The binder covers an acidic patch near the N-terminus of a betaproteobacterial pyridoxamine 5'-phosphate oxidase family protein: a short loop, the helix that follows, and a neighbouring turn. It is an antibody Fv with a heavy chain (HC) and a light chain (LC), each numbered sequentially.

Target sequence: MTTLLPDFADLADLAQQAVLCWLATVDNQGQPNVSPKEIFAFLNPQQLVIANIASPQSVRNLQAQPAVCVSLIDIFTQKGLKLYGQARYVPAQAAMSEPQYHEWLAPLTAMTGGAFPIHGIIVVTLTQSSPIVAPSYRLFPAQSQAEKVASAHRRYGVKPLD

Starting design: VH: EVQLVESGGGLVQPGGSLRLSCAASEFTISRSRMSWVRQAPGKGLEWVSVIYRLGKADYADSVKGRFTISRDSSKNTLYLQMNSLRAEDTAVYYCARREFDGPREYWGQGTLVTVSS VL: DIQMTQPPSPLFASVGDRVTITCRASQSIYSFLAWYQQKPGKAPKLLIYKASTLQSGVPSRFSGSGSETEFTLTISSLQPDDFATYYCQQLFSTSRTFGQGTKVEIK

Computed backbone of the complex, before any changes:
Amino acid sequence: MTTLLPDFADLADLAQQAVLCWLATVDNQGQPNVSPKEIFAFLNPQQLVIANIASPQSVRNLQAQPAVCVSLIDIFTQKGLKLYGQARYVPAQAAMSEPQYHEWLAPLTAMTGGAFPIHGIIVVTLTQSSPIVAPSYRLFPAQSQAEKVASAHRRYGVKPLD
Amino acid sequence: EVQLVESGGGLVQPGGSLRLSCAASEFTISRSRMSWVRQAPGKGLEWVSVIYRLGKADYADSVKGRFTISRDSSKNTLYLQMNSLRAEDTAVYYCARREFDGPREYWGQGTLVTVSS
Amino acid sequence: DIQMTQPPSPLFASVGDRVTITCRASQSIYSFLAWYQQKPGKAPKLLIYKASTLQSGVPSRFSGSGSETEFTLTISSLQPDDFATYYCQQLFSTSRTFGQGTKVEIK
């Protein structure tokens, strides 16, 4: 089911909880590719920027087909979003011809602390979203989200640092 | 029922510091998105700060560099540390929480901060 | 920052009136706007989210419309409980700016 885009704060929260987004692209023959991306930021609810550090397949695919899906999920709640839109790749050498390049780059550089070269930026214009919700919320509605998360923590042998 | 209770307001001189607290019940403040919103006497609402579920924060330009939002999971309490206070910071300060995945918002009763010489 | 402008207060009305409150954004915020109601001595209450979606428990006489830079809160038939101050807030950017408020007072 496709819904309206979430507001900025919801996207900012989900970005932190998911840690990674998963960028789906397609080549000119219809072959899909899905790449995990750690260095990304929402500028507003309509724009997502993703650093290209080492993703040649995603870059090649975007030159042929701009349609993308970006998936984010909080693995402990098993809730997230699929974000649909169109993307283009802007290489770093195009910075002088792109007036917004520094605005796109700033949050990405902050995330790396300058530790990794950013070869360019994948700029995603988002149009719609679709929720990701584990079936357990429907099948076992009496179990709270907090209990589901606690069970996941025990299953995977982790606990919150806080 | 979710409840938020602010405290720590009071009279302070310009240039001074104050720490506001917001105690939460019926939910765990760690990993919750929380906000501070203020309202000068007889004036409108002004967003001040947000702390996201994993601890990143954003601030209004008018308070950036002077205010710090934080929380303490052991006390289930949200804080607003206010430094270098100015007369224009005089307001009732509300803490607020919006449920993830839902439209509900919860607000505290507010605590008054007066900055006056 | 994105500036949010509301008409001057107060707006005088009688029970049963159709009341319209406008809000203008200094730039497009698409539909990322909320409406709040506040009564004296009370915390604000969320009425409408993303321009037109009613908060659970809000009476159906409240509605929101608009997009881009122009937004409207409408009360189809004003009730005694509706005399309050109404704020818009943009949800598009980090700053989350409120309008200055529009007070609805009894005529």

All structures and outcomes here come from computational prediction, and none has been confirmed by experiment. Each design is compared with the parent, the best design up to that point.

## Design 1

Problem: What does LC S93V, in CDR-L3, do to the starting design?

Solution: The edit is predicted to be beneficial and is carried forward. Serine only grazes target F8, while valine also brushes target L43 and N44. A nonpolar side chain plausibly suits this partly hydrophobic spot, though the contacts are light.

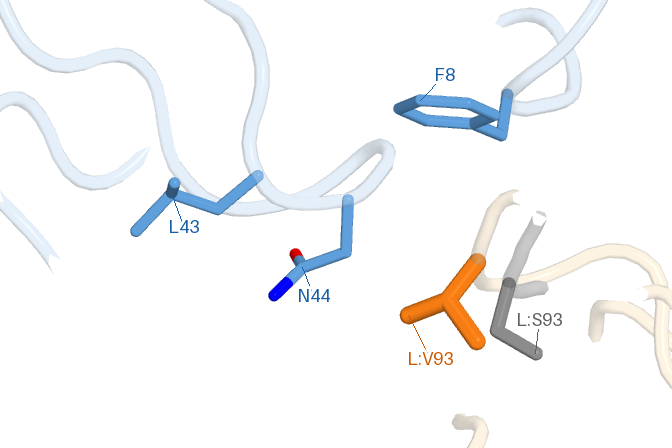
LC S93V beside target F8, L43 and N44, with the old side chain gray, the new one orange and target residues blue. Dashes in these pictures mark polar contacts in a single prediction; only those that persist from model to model count as bonds in the text.

## Design 2

Problem: How does HC L54T in CDR-H2 fare alongside LC F32Y in CDR-L1?

Solution: Computed binding goes down sharply, and the parent stays. In the parent, HC L54 lies against target Q16 and Q17, and LC F32 against target L5, D7 and P45. The variant has no reliable docked structure, so its contacts cannot show which edit is responsible.

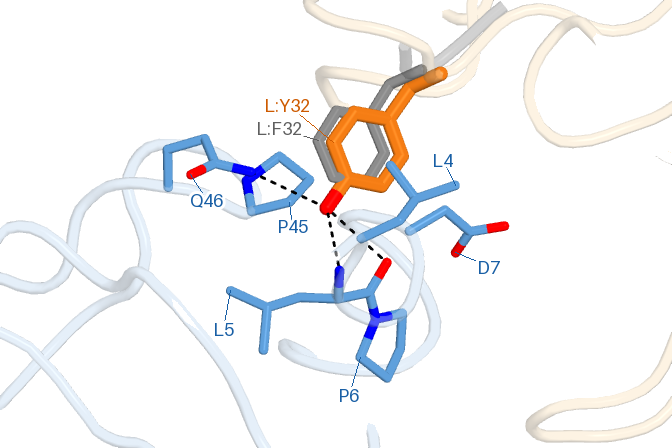
LC F32Y with target L4, L5, P6, D7, P45 and Q46.

## Design 3

Problem: What follows from HC Y52Q, in CDR-H2?

Solution: It is predicted to be strongly deleterious and is dropped. Tyrosine rests on target A9, A12 and D13, but with glutamine the model cannot place the binder confidently. The small alanines probably leave a flat helix face that a ring covers better than a flexible amide.

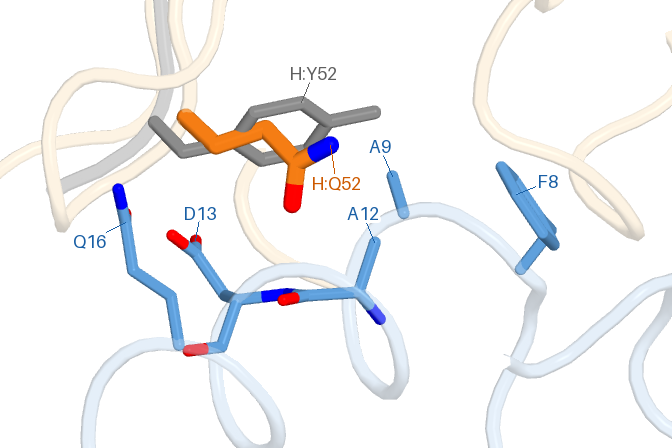
HC Y52Q laid onto the parent's pose, with target F8, A9, A12, D13 and Q16.

## Design 4

Problem: Does LC L91I, in CDR-L3, change the prediction?

Solution: The edit is predicted to be neutral, so the parent stays. Like leucine, isoleucine touches target D7 and makes a backbone-to-backbone hydrogen bond with target F8. A new salt bridge from LC R96 to target D7 brings no net gain.

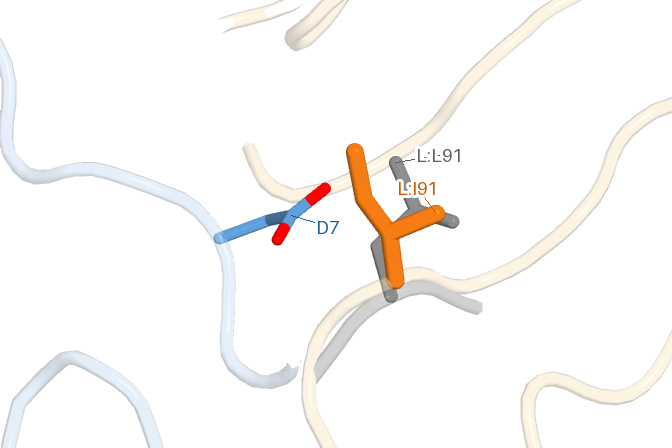
LC L91I beside target D7.

## Design 5

Problem: What is the effect of the framework edit LC Y49F?

Solution: It comes out behind in the prediction and is set aside. Tyrosine hydrogen-bonds to target D7, whereas phenylalanine hardly reaches it. Only the hydroxyl differs, which suggests that this framework residue helps by giving the aspartate a donor.

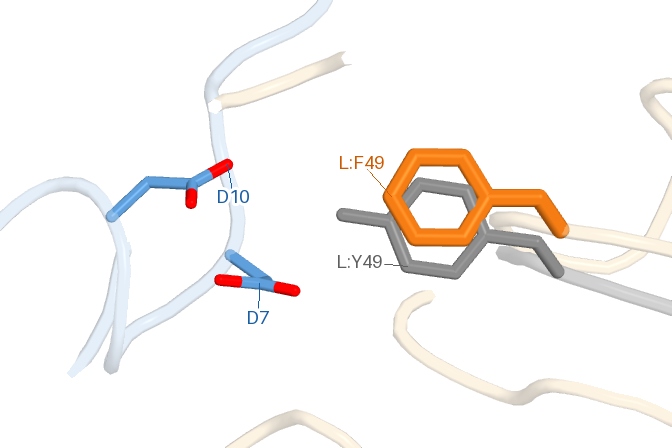
LC Y49F with target D7 and D10.

## Design 6

Problem: How does HC L54K, in CDR-H2, compare with the parent?

Solution: Computed binding goes up, and this becomes the parent. Lysine keeps leucine's contact with target Q16, while the backbone hydrogen bond shifts from target Q16 to Q17. Nearby, HC Y52 and K56 gain contact with target Q16, and HC R53 forms a salt bridge with target D13. A long, positive side chain may suit the polar end of this acidic helix.

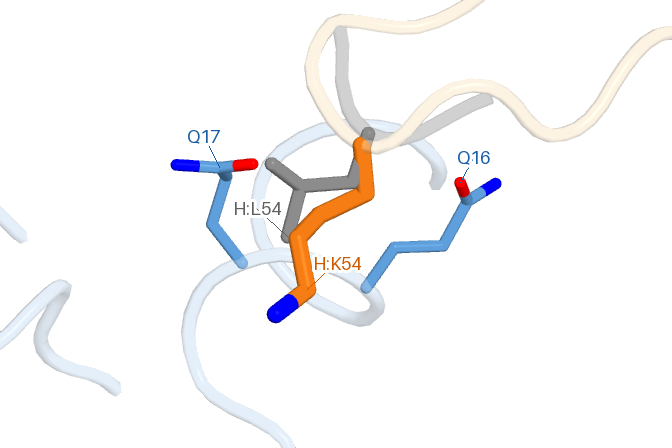
HC L54K with target Q16 and Q17.

## Design 7

Problem: What happens when HC K56L in CDR-H2 joins LC Y30A/F92Y in CDR-L1 and CDR-L3?

Solution: The design is superior by the score, and all three edits are kept. LC Y92 retains phenylalanine's packing on target N44 and P45, extends it to Q46, and hydrogen-bonds to N44 and Q46. LC A30 largely gives up the old tyrosine's contact with target Q46, and HC L56 touches target Q16 as lysine did. HC R53 also gains a salt bridge with target D74. The new hydroxyl among amides is an appealing explanation, but no edit is isolated.

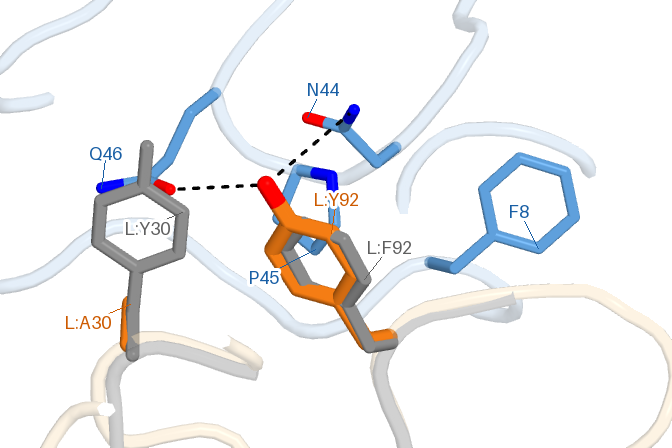
LC Y30A/F92Y with target F8, N44, P45 and Q46.

## Design 8

Problem: What comes of HC R33P/Y52N, in CDR-H1 and CDR-H2?

Solution: The pair falls far behind in the prediction and is discarded. The parent's HC R33 forms salt bridges with target D10 and D13 and hydrogen-bonds to the backbone of A9, with HC Y52 covering the helix alongside. No dependable pose emerges for the variant. Proline cannot make those bonds and asparagine lacks the ring, so either edit could be costly.

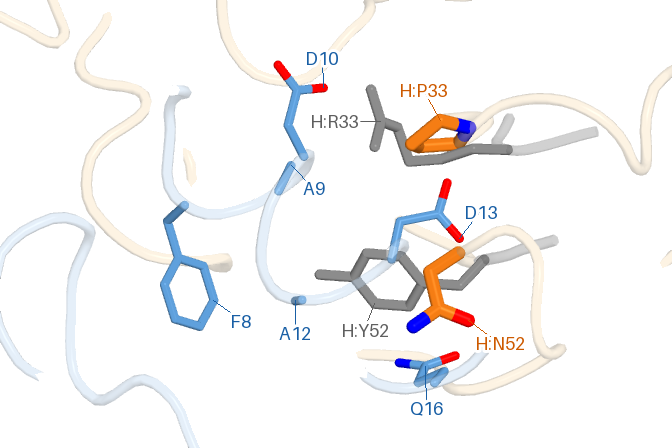
HC R33P/Y52N laid onto the parent's pose, with target F8, A9, D10, A12, D13 and Q16.

## Design 9

Problem: How does HC R53K in CDR-H2 do with LC F32M/L91Y in CDR-L1 and CDR-L3?

Solution: This design is far inferior by the score, and the parent stands. HC K53 loses arginine's salt bridges to target D13 and D74 and its contact with Q17, so retaining the charge does not retain the pairing. LC M32 no longer reaches target L5 or P6, and LC Y91 loses the backbone bond to target F8. Any of these losses may contribute.

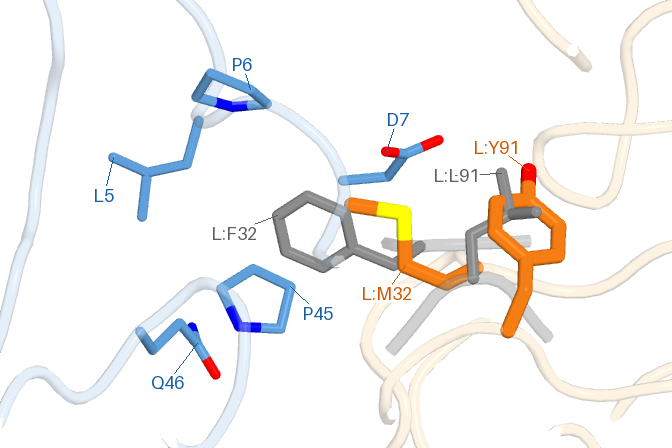
LC F32M/L91Y with target L5, P6, D7, P45 and Q46.

## Design 10

Problem: What does LC L91F/V93S, both in CDR-L3, do?

Solution: Computed binding drops steeply, and neither edit is kept. LC F91 still touches target D7 but lacks the backbone bond to F8, as tyrosine did, hinting that a ring here displaces the loop. LC S93 undoes the gainful edit of Design 1, giving up the light contacts with target L43 and N44.

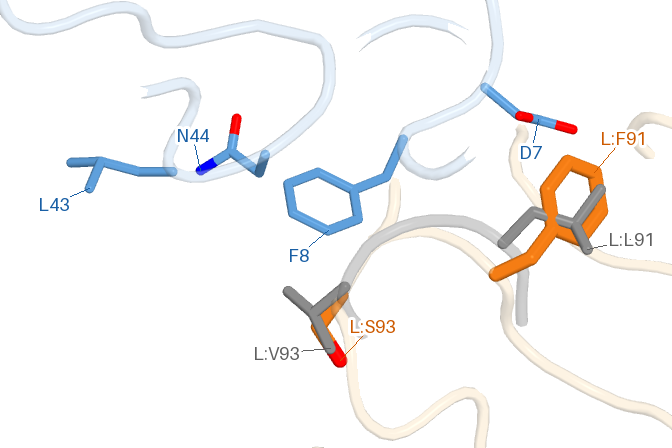
LC L91F/V93S with target D7, F8, L43 and N44.

## Design 11

Problem: What is the result of HC Y52L/K54R, both in CDR-H2?

Solution: The pair is predicted to be severely deleterious and is rejected. The parent's HC Y52 spans target A9, A12, D13 and Q16, and HC K54 hydrogen-bonds with target Q16 and Q17. The variant's placement is too uncertain to interpret. Design 3 makes the missing ring a suspect, but arginine is not tested separately.

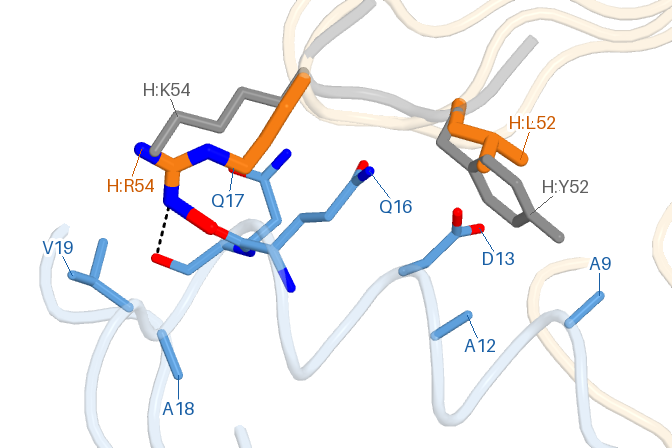
HC Y52L/K54R with target A9, A12, D13, Q16, Q17, A18 and V19.

## Design 12

Problem: How does LC F32Y, in CDR-L1, fare alone?

Solution: It comes out level in the prediction, and the parent is retained. Tyrosine keeps target L5, D7 and P45, trades P6 for L4, and hydrogen-bonds to the backbone of L5. Either ring seems to serve. This points toward HC L54T as the trouble in Design 2, although the parent has since changed.

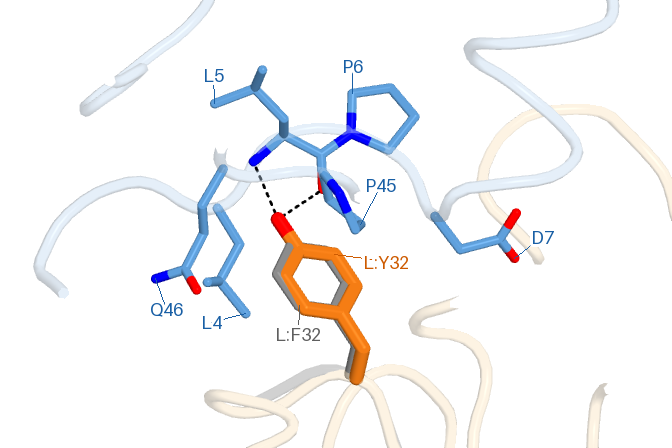
LC F32Y with target L4, L5, P6, D7, P45 and Q46.

## Design 13

Problem: What do HC P103K in CDR-H3 and LC T94V in CDR-L3 do together?

Solution: They come out ahead in the prediction and form the new parent. LC V94 packs against target F8, which threonine only skimmed; replacing a hydroxyl with a methyl plausibly suits that ring. LC K50 also gains contact with target P6. Neither proline nor lysine at HC 103 touches the target consistently, but an indirect effect is possible, so the credit cannot be divided.

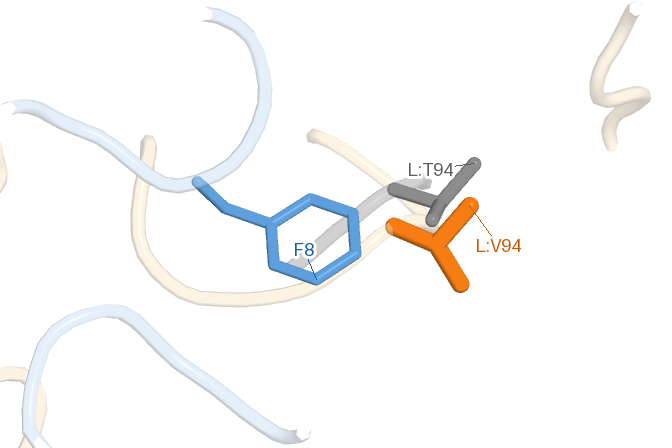
LC T94V beside target F8.

## Design 14

Problem: What is the effect of HC R33Y, in CDR-H1?

Solution: Computed binding is essentially unchanged, and arginine stays. Tyrosine gives up the salt bridges and the bond to the backbone of target A9, yet still covers target A9, D10 and D13 and hydrogen-bonds to D10. A large hydrogen-bond donor apparently suffices here without a charge.

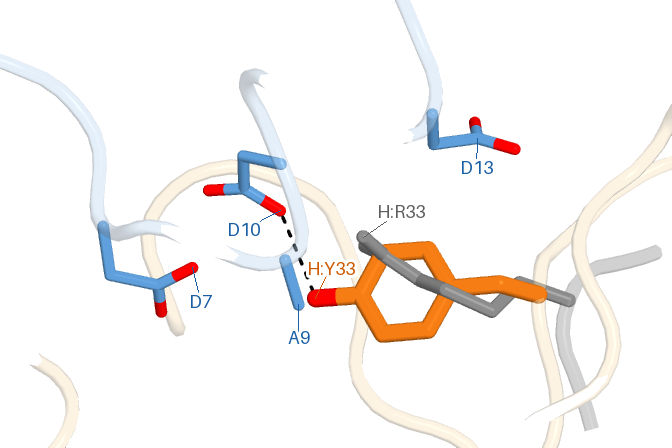
HC R33Y with target D7, A9, D10 and D13.

## Design 15

Problem: How does HC R33L/Y52H, in CDR-H1 and CDR-H2, compare?

Solution: It is inferior by the score and is not adopted. HC L33 touches target A9 and D13 but loses D10 and all of arginine's polar bonds. HC H52 preserves tyrosine's contacts with target A12, D13 and Q16, consistent with a ring holding the pose. The missing donor is the more visible loss, though histidine may share the cost.

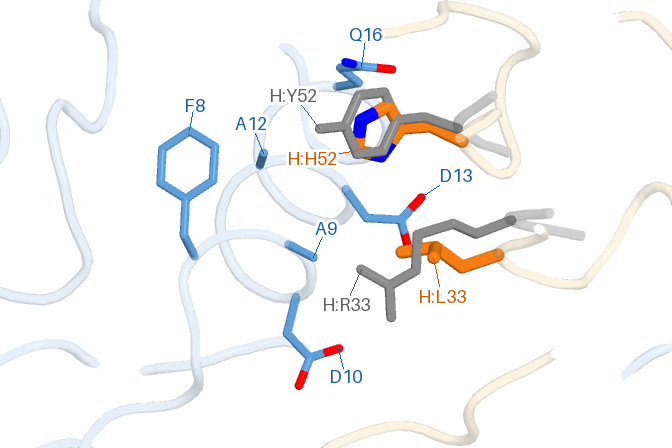
HC R33L/Y52H with target F8, A9, D10, A12, D13 and Q16.

## Design 16

Problem: What does LC Y92E, in CDR-L3, do?

Solution: The edit is predicted to be highly deleterious, so tyrosine remains. Glutamate still touches target N44 and hydrogen-bonds to Q46, but loses the bond to N44 and the packing on P45 and Q46. Since phenylalanine also covered target P45, the ring probably matters, and negative charge may be unwelcome near this acidic surface.

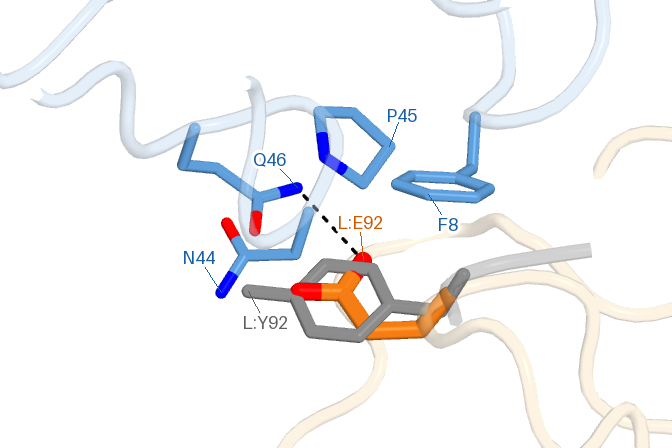
LC Y92E with target F8, N44, P45 and Q46.

## Design 17

Problem: What happens with HC F100D in CDR-H3 and LC L91F in CDR-L3?

Solution: Computed binding goes down, and the parent holds. HC F100 lies against target P6 and D10, whereas aspartate makes no lasting contact, perhaps repelled by the target's acids. LC F91 again lacks the backbone bond to target F8. Both edits may hurt.

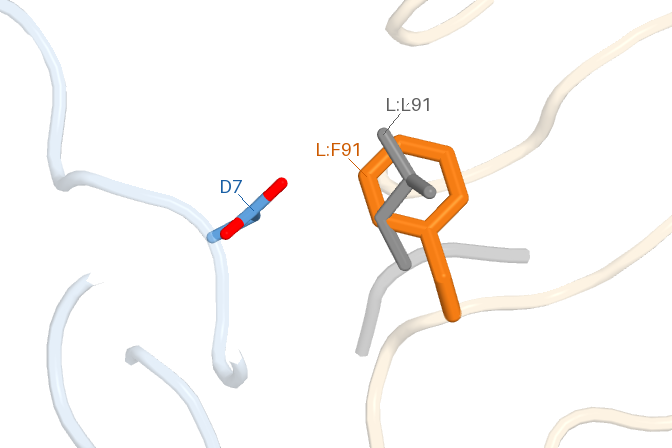
LC L91F beside target D7.

## What the target favors

The best design is Design 13, which carries HC L54K/K56L/P103K and LC Y30A/F92Y/S93V/T94V. It is far superior to the start by the score, and its interface is predicted with confidence.

Final design: VH: EVQLVESGGGLVQPGGSLRLSCAASEFTISRSRMSWVRQAPGKGLEWVSVIYRKGLADYADSVKGRFTISRDSSKNTLYLQMNSLRAEDTAVYYCARREFDGKREYWGQGTLVTVSS VL: DIQMTQPPSPLFASVGDRVTITCRASQSIASFLAWYQQKPGKAPKLLIYKASTLQSGVPSRFSGSGSETEFTLTISSLQPDDFATYYCQQLYVVSRTFGQGTKVEIK

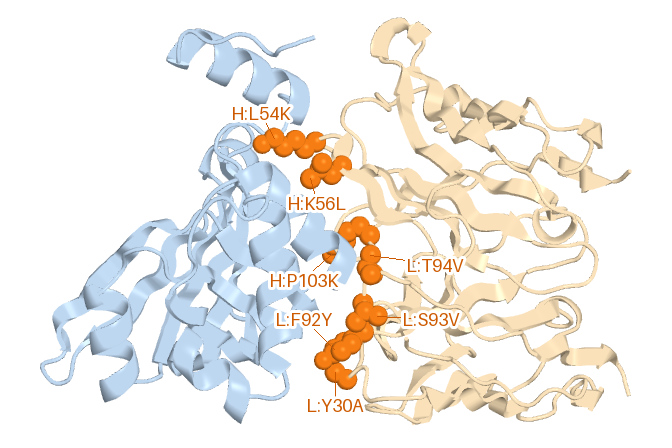
The whole final complex, with the target pale blue, the binder pale orange and side chains that differ from the start as orange spheres.

Along the target helix, the predictions favor a ring at HC 52, best supported as tyrosine, and a large donor at HC 33, arginine or tyrosine, facing target D10 and D13. HC R53 pairs with target D13, and lysine is preferred to leucine at HC 54, beside target Q16 and Q17.

At the target's N-terminal loop, they favor a hydroxyl at LC 49 for target D7, which also pairs with HC R98, and rings at LC 32 and HC 100. Leucine or isoleucine at LC 91 preserves the backbone bond to target F8, while valines at LC 93 and 94 offer that residue nonpolar neighbours. Tyrosine at LC 92 supplies both packing and hydrogen bonds to target N44, P45 and Q46 as a group.

The predictions argue against losing the ring at HC 52, removing the hydroxyl at LC 49, or placing glutamate at LC 92. On evidence from combined edits only, they also discourage aromatics at LC 91, aspartate at HC 100, threonine at HC 54, and side chains that cannot donate a hydrogen bond at HC 33.